Student: The target is a bacterial CsbD family protein: MIKRTLTAIALSTALVSGVVYADGVWDQIEGNWTQFKGQVQDTWGELTDDEMDQIEGKRDQLVGIIQEKYGLAKEAAEQQVDEWAEKIGS

The starting nanobody, numbered sequentially like the target, is: QVQLQESGGGLVQAGGSLRLSCAVSGSFGSILVMDWYRQAPGKQRELVASLNNRDYATYADSVKGRFTITRDNAKNTVYLQMNSLKPEDTAVYYCHAVVRDLYDPSKPYDYWGQGTQVTVSS

Structure prediction before any mutation:
């Protein structure tokens, strides 16, 4: 029983699978950024409204701004962001 | 000047538990993030766990479900509870803190502890 890595009925479009499915989480976040802004600011309270607008739901922008505002190494910021996004996709 | 003091390392049997502590002292405005890193012999230092000032905790995949990072704000102390320890957890564990500077609060500074050895025997 393989997932198939891409690709099925509307209900199973959320099922579009594997590593591609993980990438789809960031497409979902970007496409619905107004919805996700509040959750991001609740998690990272140092981020401003202007910085939320700069991020535009893009992973690398969020990572970069967290690095700057929190003084974190890239790996540390990525761990935080990727774990947050994993909860969104689950 | 900020100092980080780690404690709680030692020798433990596989499957056992340890709790590391890291106390932050000195002059600083506020703590933004507290992290634990580890470095095994011959390997690069790797991030193990992170806790920000909204109590958002994250973990490396290799320790999820076994390690828990917490803090006591009254003591400016962070803890790493390590359960179900494995020989591959053997490393020097370093506390790392990012703090807001007391004199220029727009500029974060980071500080490292000296490390504490954790050895997990099989």
């Amino acid at each position: 029983m393989i997932k198939r890595t891409l690709t099925a009925i509307a209900l199973s479009t959320a099922l579009v699978s594997g590593v591609v499915y993980a990438d789809g989480v960031w497409d979902q976040i970007e496409g619905n950024w107004t919805q996700f802004k509040g959750q991001v600011q609740d998690t990272w309270g140092e981020l401003t409204d202007d910085e939320m607008d700069q991020i535009e739901g893009k992973r690398d922008q969020l990572v970069g701004i967290i690095q700057e505002k929190y003084g974190l190494a890239k790996e540390a910021a990525e761990q935080q962001v990727d774990e947050w996004a994993e909860k969104i996709g689950s | 000047q900020v100092q980080l003091q780690e404690s709680g390392g030692g020798l433990v049997q596989a499957g056992g538990s340890l709790r590391l502590s890291c106390a932050v002292s000195g002059s600083f405005g506020s703590i933004l993030v507290m992290d634990w890193y580890r470095q095994a012999p011959g390997k690069q230092r790797e991030l193990v766990a992170s806790l920000n000032n909204r109590d958002y905790a994250t973990y490396a995949d290799s320790v999820k479900g076994r390690f828990t990072i917490t803090r006591d704000n009254a003591k400016n102390t962070v803890y790493l509870q390590m359960n179900s320890l494995k020989p591959e957890d053997t490393a020097v564990y370093y506390c790392h803190a990012v703090v807001r500077d007391l004199y220029d609060p727009s500029k974060p500074y980071d500080y490292w502890g000296q490390g504490t050895q954790v050895t997990v025997s099989s």

Tutor: All structures and effects described here are computed predictions, and real binding may differ.

Student: With R to M at position 54 and Y to L at 59, would the binder hold on more firmly?

Tutor: No, it is predicted to hold far less firmly. In CDR2, methionine still rests against target T43 but cannot replace arginine's hydrogen bond to the D42 backbone. Position 59's backbone bond moves from target E83 to Q79. Either substitution could be responsible.

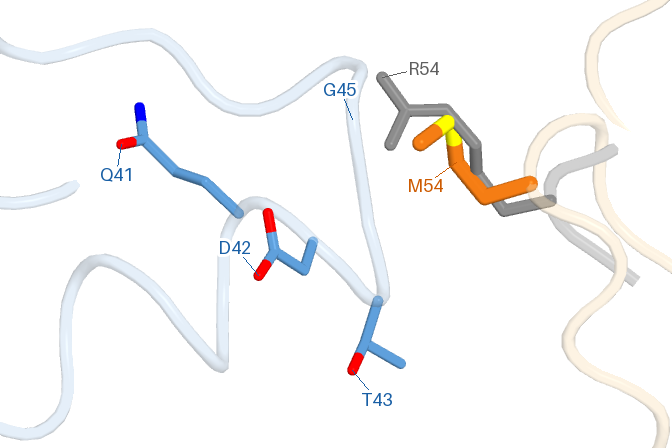
R to M at position 54 beside target D42, T43 and G45, with the old side chain gray, the new orange and target residues blue. Only one of the repeated predictions is pictured each time, with dashes for its possible hydrogen bonds; the text counts only contacts that most of the models share.

Student: How does binding shift with R to I at position 54, A to I at 57 and Y to L at 59?

Tutor: Predicted binding shifts far downward. Isoleucine also lacks a side-chain donor for target D42, but no reliable pose emerges to confirm that explanation.

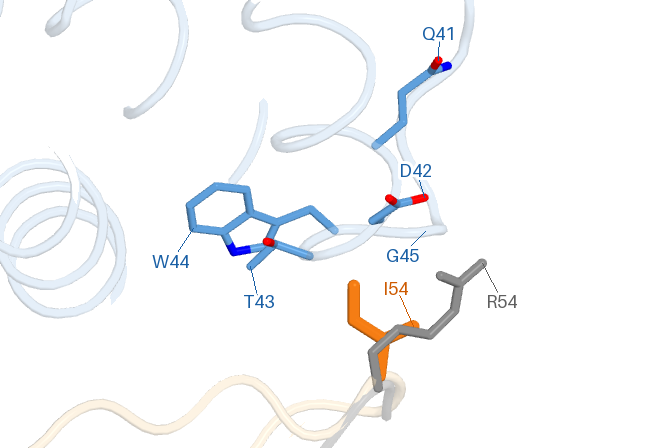
R to I at position 54, overlaid on the earlier pose near target D42 and T43.

Student: What's the verdict on T to L at position 58 and Y to H at 59?

Tutor: Unfavourable, with weaker predicted binding. Leucine still touches target Q79 and Q80 but loses threonine's hydrogen bonds to Q79 and its contact with E83. Position 59's backbone bond again switches to Q79.

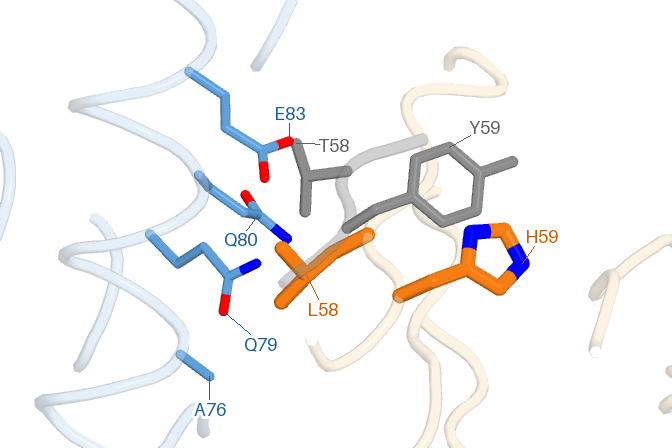
T to L at position 58 and Y to H at 59, near target Q79, Q80 and E83.

Student: True or false: R to S at position 54, T to Q at 58 and Y to N at 59 weaken binding.

Tutor: True, the modelled loss is large. All three original residues form hydrogen bonds with the target, and their replacements cannot be placed with confidence.

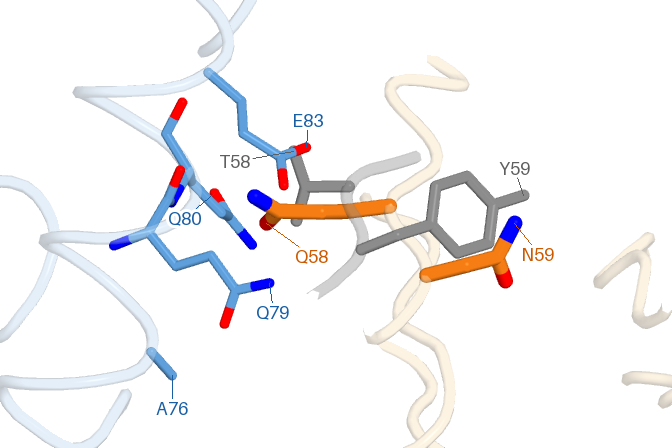
T to Q at position 58 and Y to N at 59, near target Q79, Q80 and E83.

Student: Would N to F at position 53 and Y to N at 56 hurt how the binder sticks?

Tutor: Yes, they are predicted to hurt badly. The pose is uncertain, but phenylalanine cannot copy asparagine's hydrogen bond to target E46, and position 56 loses the ring lying against target T43, W44, Q80 and W84.

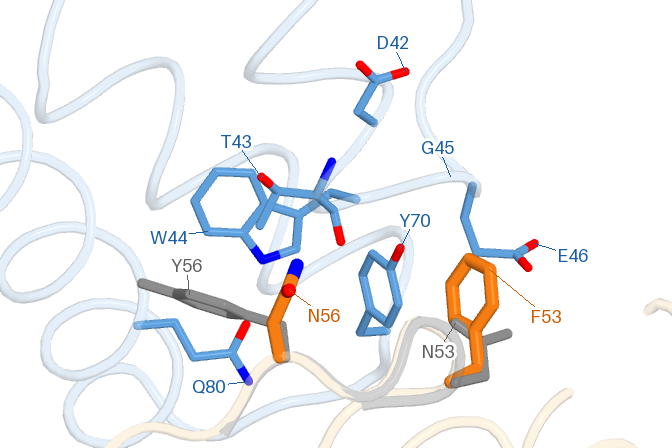
N to F at position 53 and Y to N at 56, overlaid on the earlier pose near target W44 and E46.

Student: Does the variant with V to I at position 98 retain less affinity?

Tutor: No, it is expected to hold more, and becomes the template, the design that subsequent variants build on. In CDR3, valine only grazes target Y70 and L72. Isoleucine packs against both, so its extra carbon probably fills a hydrophobic gap. Binder P108 also gains contact with Y70.

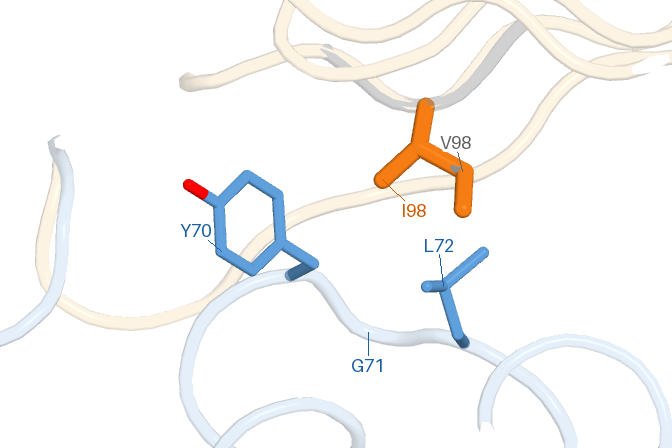
V to I at position 98 near target Y70 and L72, with the old binder overlaid on the new pose.

Student: With S to G at position 50 and R to L at 54, would the grip be firmer?

Tutor: No, the predicted grip is weaker. Hydrogen bonds to target Q80 and D42 disappear, and the binder sits differently, with leucine against target Q39, K87 and I88. Those bonds may help set its orientation.

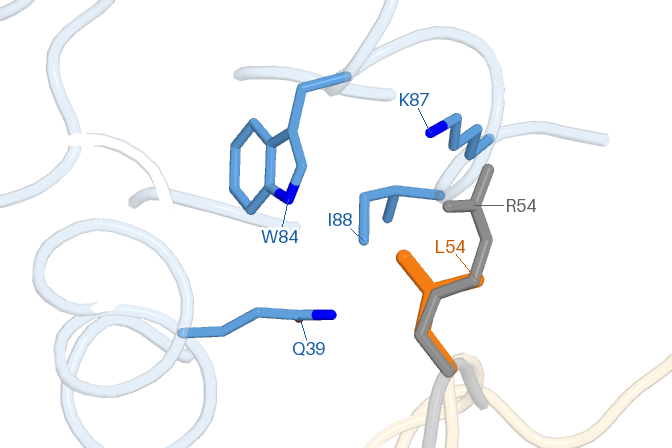
R to L at position 54 near target Q39, K87 and I88, with the old binder overlaid on the new pose.

Student: How does binding shift with N to V at position 52, A to L at 57 and I to V at 98?

Tutor: Sharply downward, by prediction. Valine cannot supply asparagine's bond to the target T43 backbone, and the helpful isoleucine is undone. Without a dependable pose, the cause stays open.

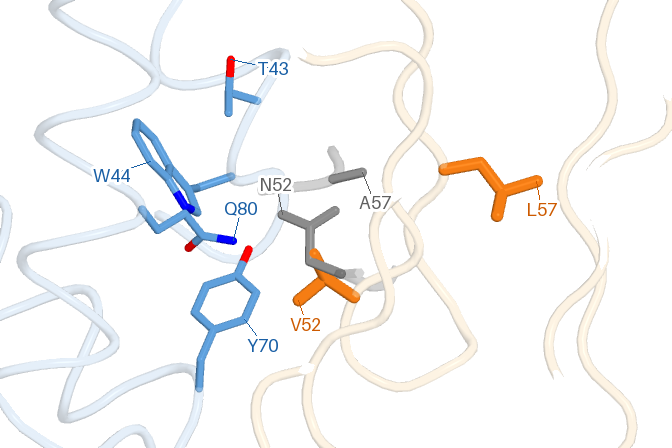
N to V at position 52 and A to L at 57, with target T43, W44 and Q80.

Student: What's the verdict on T to N at position 58?

Tutor: Very unfavourable, with much weaker predicted binding and no settled pose. Threonine nestles against target Q80 and E83. Asparagine is polar too, so threonine's compact, branched shape may be what matters.

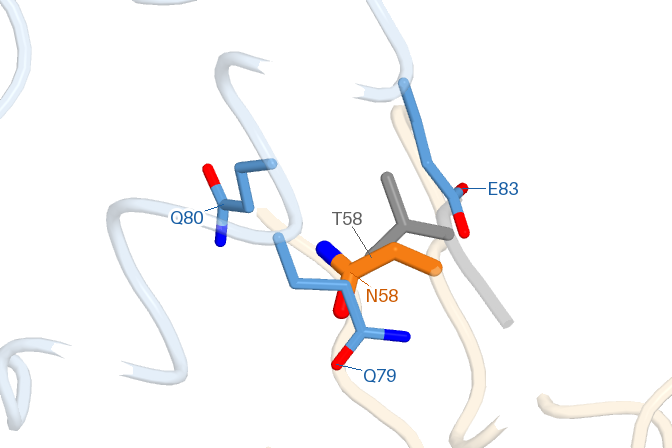
T to N at position 58 beside target Q79, Q80 and E83.

Student: True or false: N to L at position 52, R to N at 54 and R to G at 100 weaken binding.

Tutor: True, computed binding is far weaker. Leucine trades a bond to target T43 for packing, while N54 bonds to the target backbone. Target E46 loses both its salt bridge with binder R100 and its hydrogen bond with N53, a plausible cost.

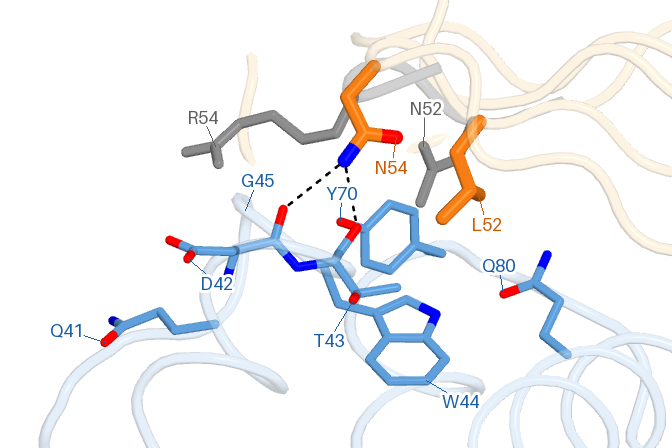
N to L at position 52 and R to N at 54, near target D42, T43 and W44.

Student: Would R to K at position 54, Y to L at 56 and P to K at 108 hurt?

Tutor: Yes, the expected harm is large. K54 misses the target D42 backbone, and leucine loses tyrosine's bonds to the Q80 and W84 backbones. K108 gains a bond to target K69, apparently too little to compensate.

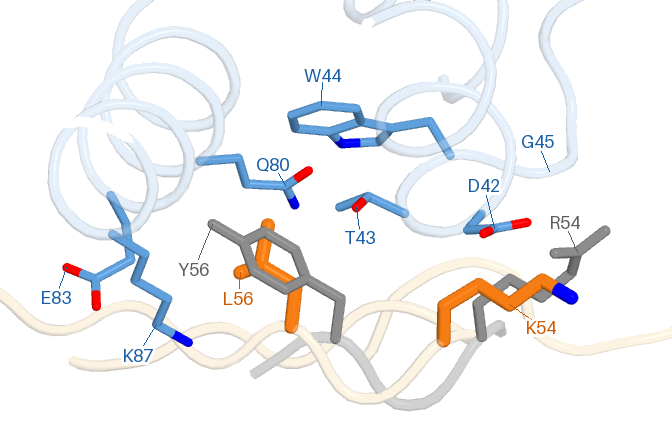
R to K at position 54 and Y to L at 56, near target D42, W44 and Q80.

Student: Is less affinity retained with L to Y at position 32, N to R at 52 and Y to D at 59?

Tutor: Yes, far less is predicted. L32, in CDR1, lies against target E46 and Y70, and N52 bonds to target T43. Bulkier residues might crowd these sites, but the pose is too uncertain to tell.

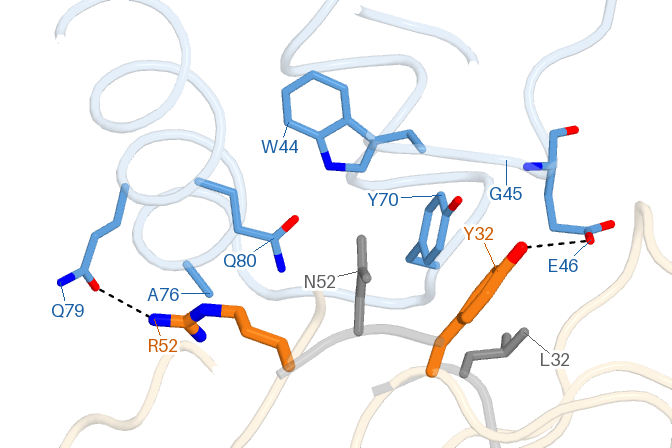
L to Y at position 32 and N to R at 52, near target W44, E46 and Y70.

Student: With N to L at position 52 and P to K at 108, would the binder hold more firmly?

Tutor: No, far less firmly in the prediction. Leucine again swaps the target T43 bond for packing, and neighbouring binder residues N53 and R54 lose their hydrogen bonds. That seems to outweigh K108's new salt bridge to target E46.

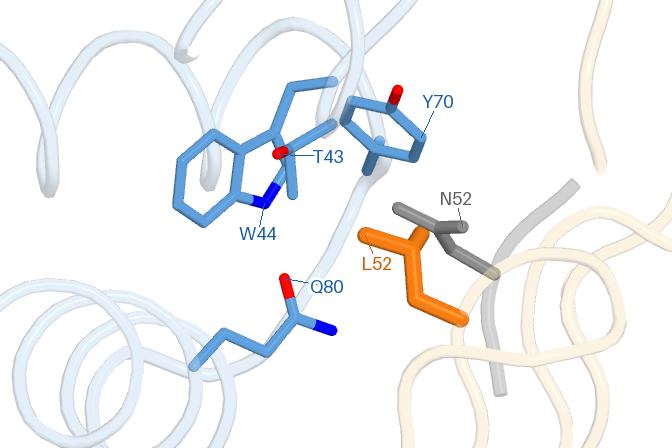
N to L at position 52 beside target T43, W44 and Y70.

Student: How does binding shift with R to K at position 100 and P to K at 108?

Tutor: Predicted binding shifts upward, and this becomes the template. K100 preserves the salt bridge to target E46. K108 keeps proline's contacts with target Y70 and G71, reaches K69 and bonds to the E68 backbone. That reach may help, though neither substitution is tested alone.

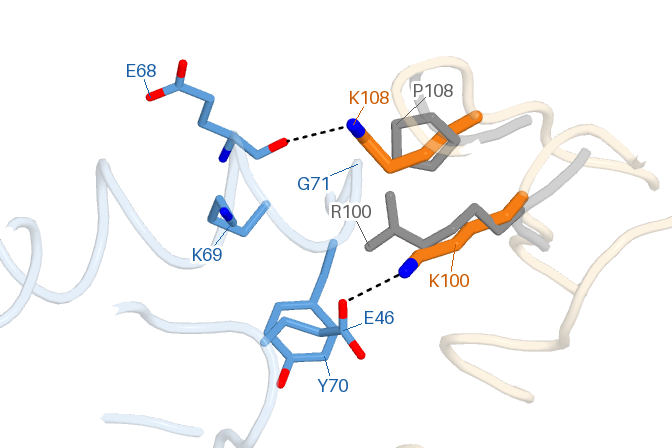
R to K at position 100 and P to K at 108, near target E46, E68 and Y70.

Student: What's the verdict on L to V at position 32 and Y to W at 56?

Tutor: Unfavourable, with weaker modelled binding. The shorter valine loses contact with target E46. Tryptophan spreads onto target E83 and K87 but gives up the W84 backbone bond, so broader contact need not mean a better fit.

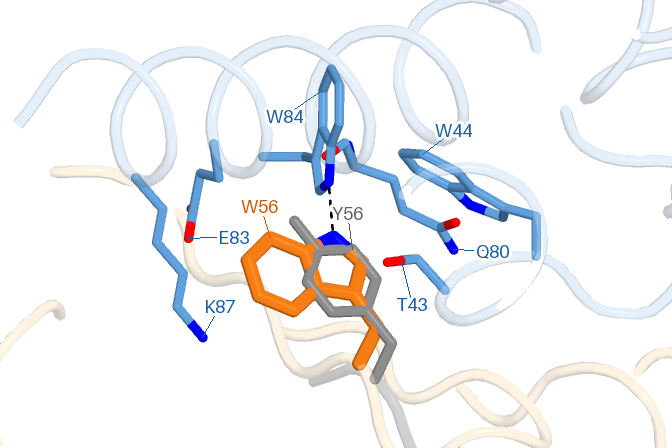
Y to W at position 56 among target W44, Q80, W84 and K87.

Student: True or false: T to V at position 58, L to R at 102 and D to Y at 110 weaken binding.

Tutor: False; predicted binding improves, and all three enter the template. Valine, shaped like threonine, keeps the packing on target Q79, Q80 and E83 without the Q79 hydrogen bond. Position 102 makes no lasting contact before or after. Y110, unlike aspartate, rests on target G71 and bonds to its backbone. The credit cannot be separated.

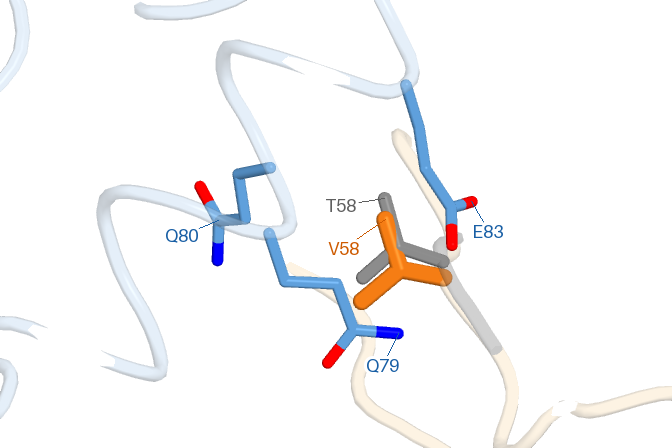
T to V at position 58 beside target Q79, Q80 and E83.

Student: Would N to A at position 53, R to H at 54 and Y to R at 56 hurt?

Tutor: Yes, they are predicted to hurt greatly. These positions lose their original hydrogen bonds and the pose changes, putting H54 against target D23 and R56 in a salt bridge with target E86.

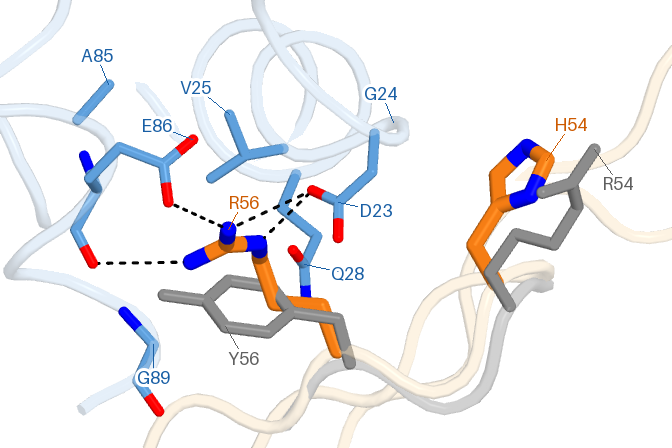
R to H at position 54 and Y to R at 56 near target D23 and E86, with the old binder overlaid on the new pose.

Student: Does the variant with L to Q at position 32 and Y to H at 110 retain less affinity?

Tutor: Yes, it is expected to retain less. Glutamine only brushes target E46 and Y70, where leucine sits snugly. Histidine keeps the bond to target G71 but not tyrosine's packing, and binder K108 loses its bond to E68.

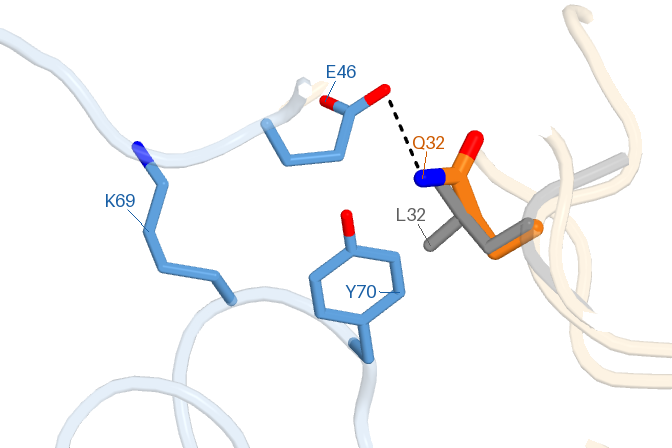
L to Q at position 32 near target E46, K69 and Y70.

Student: Which design is best overall?

Tutor: The template carrying V58, I98, K100, R102, K108 and Y110, predicted to bind far better than the start, with a confidently modelled interface: QVQLQESGGGLVQAGGSLRLSCAVSGSFGSILVMDWYRQAPGKQRELVASLNNRDYAVYADSVKGRFTITRDNAKNTVYLQMNSLKPEDTAVYYCHAIVKDRYDPSKKYYYWGQGTQVTVSS

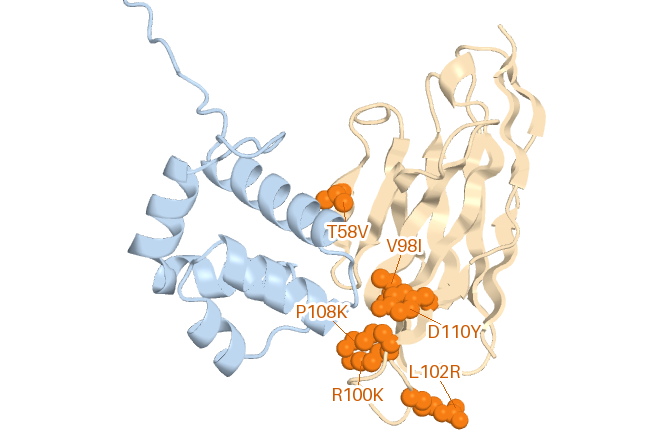
The final complex, with the target pale blue, the binder pale orange and side chains that differ from the start as orange spheres.

Student: What does this target want from a binder?

Tutor: The predictions favour hydrogen-bonding side chains in CDR2: N52 and R54 for the target backbone from Q41 to T43, N53 for target E46, and Y56, which both packs and bonds at target Q80 and W84. Position 58 suits compact, branched threonine or valine.

They also favour hydrophobic L32, V33 and I98 around target Y70 and L72, positive charges at binder positions 100 and 64 facing E46 and E83, and K108 and Y110 reaching the target backbone at E68 and G71.

Avoid asparagine at 58, trading CDR2's bonds to the target backbone for packing alone, and leaving target E46 without partners. Most of these lessons are inferred from combined substitutions; only isoleucine at 98 and asparagine at 58 are tested singly.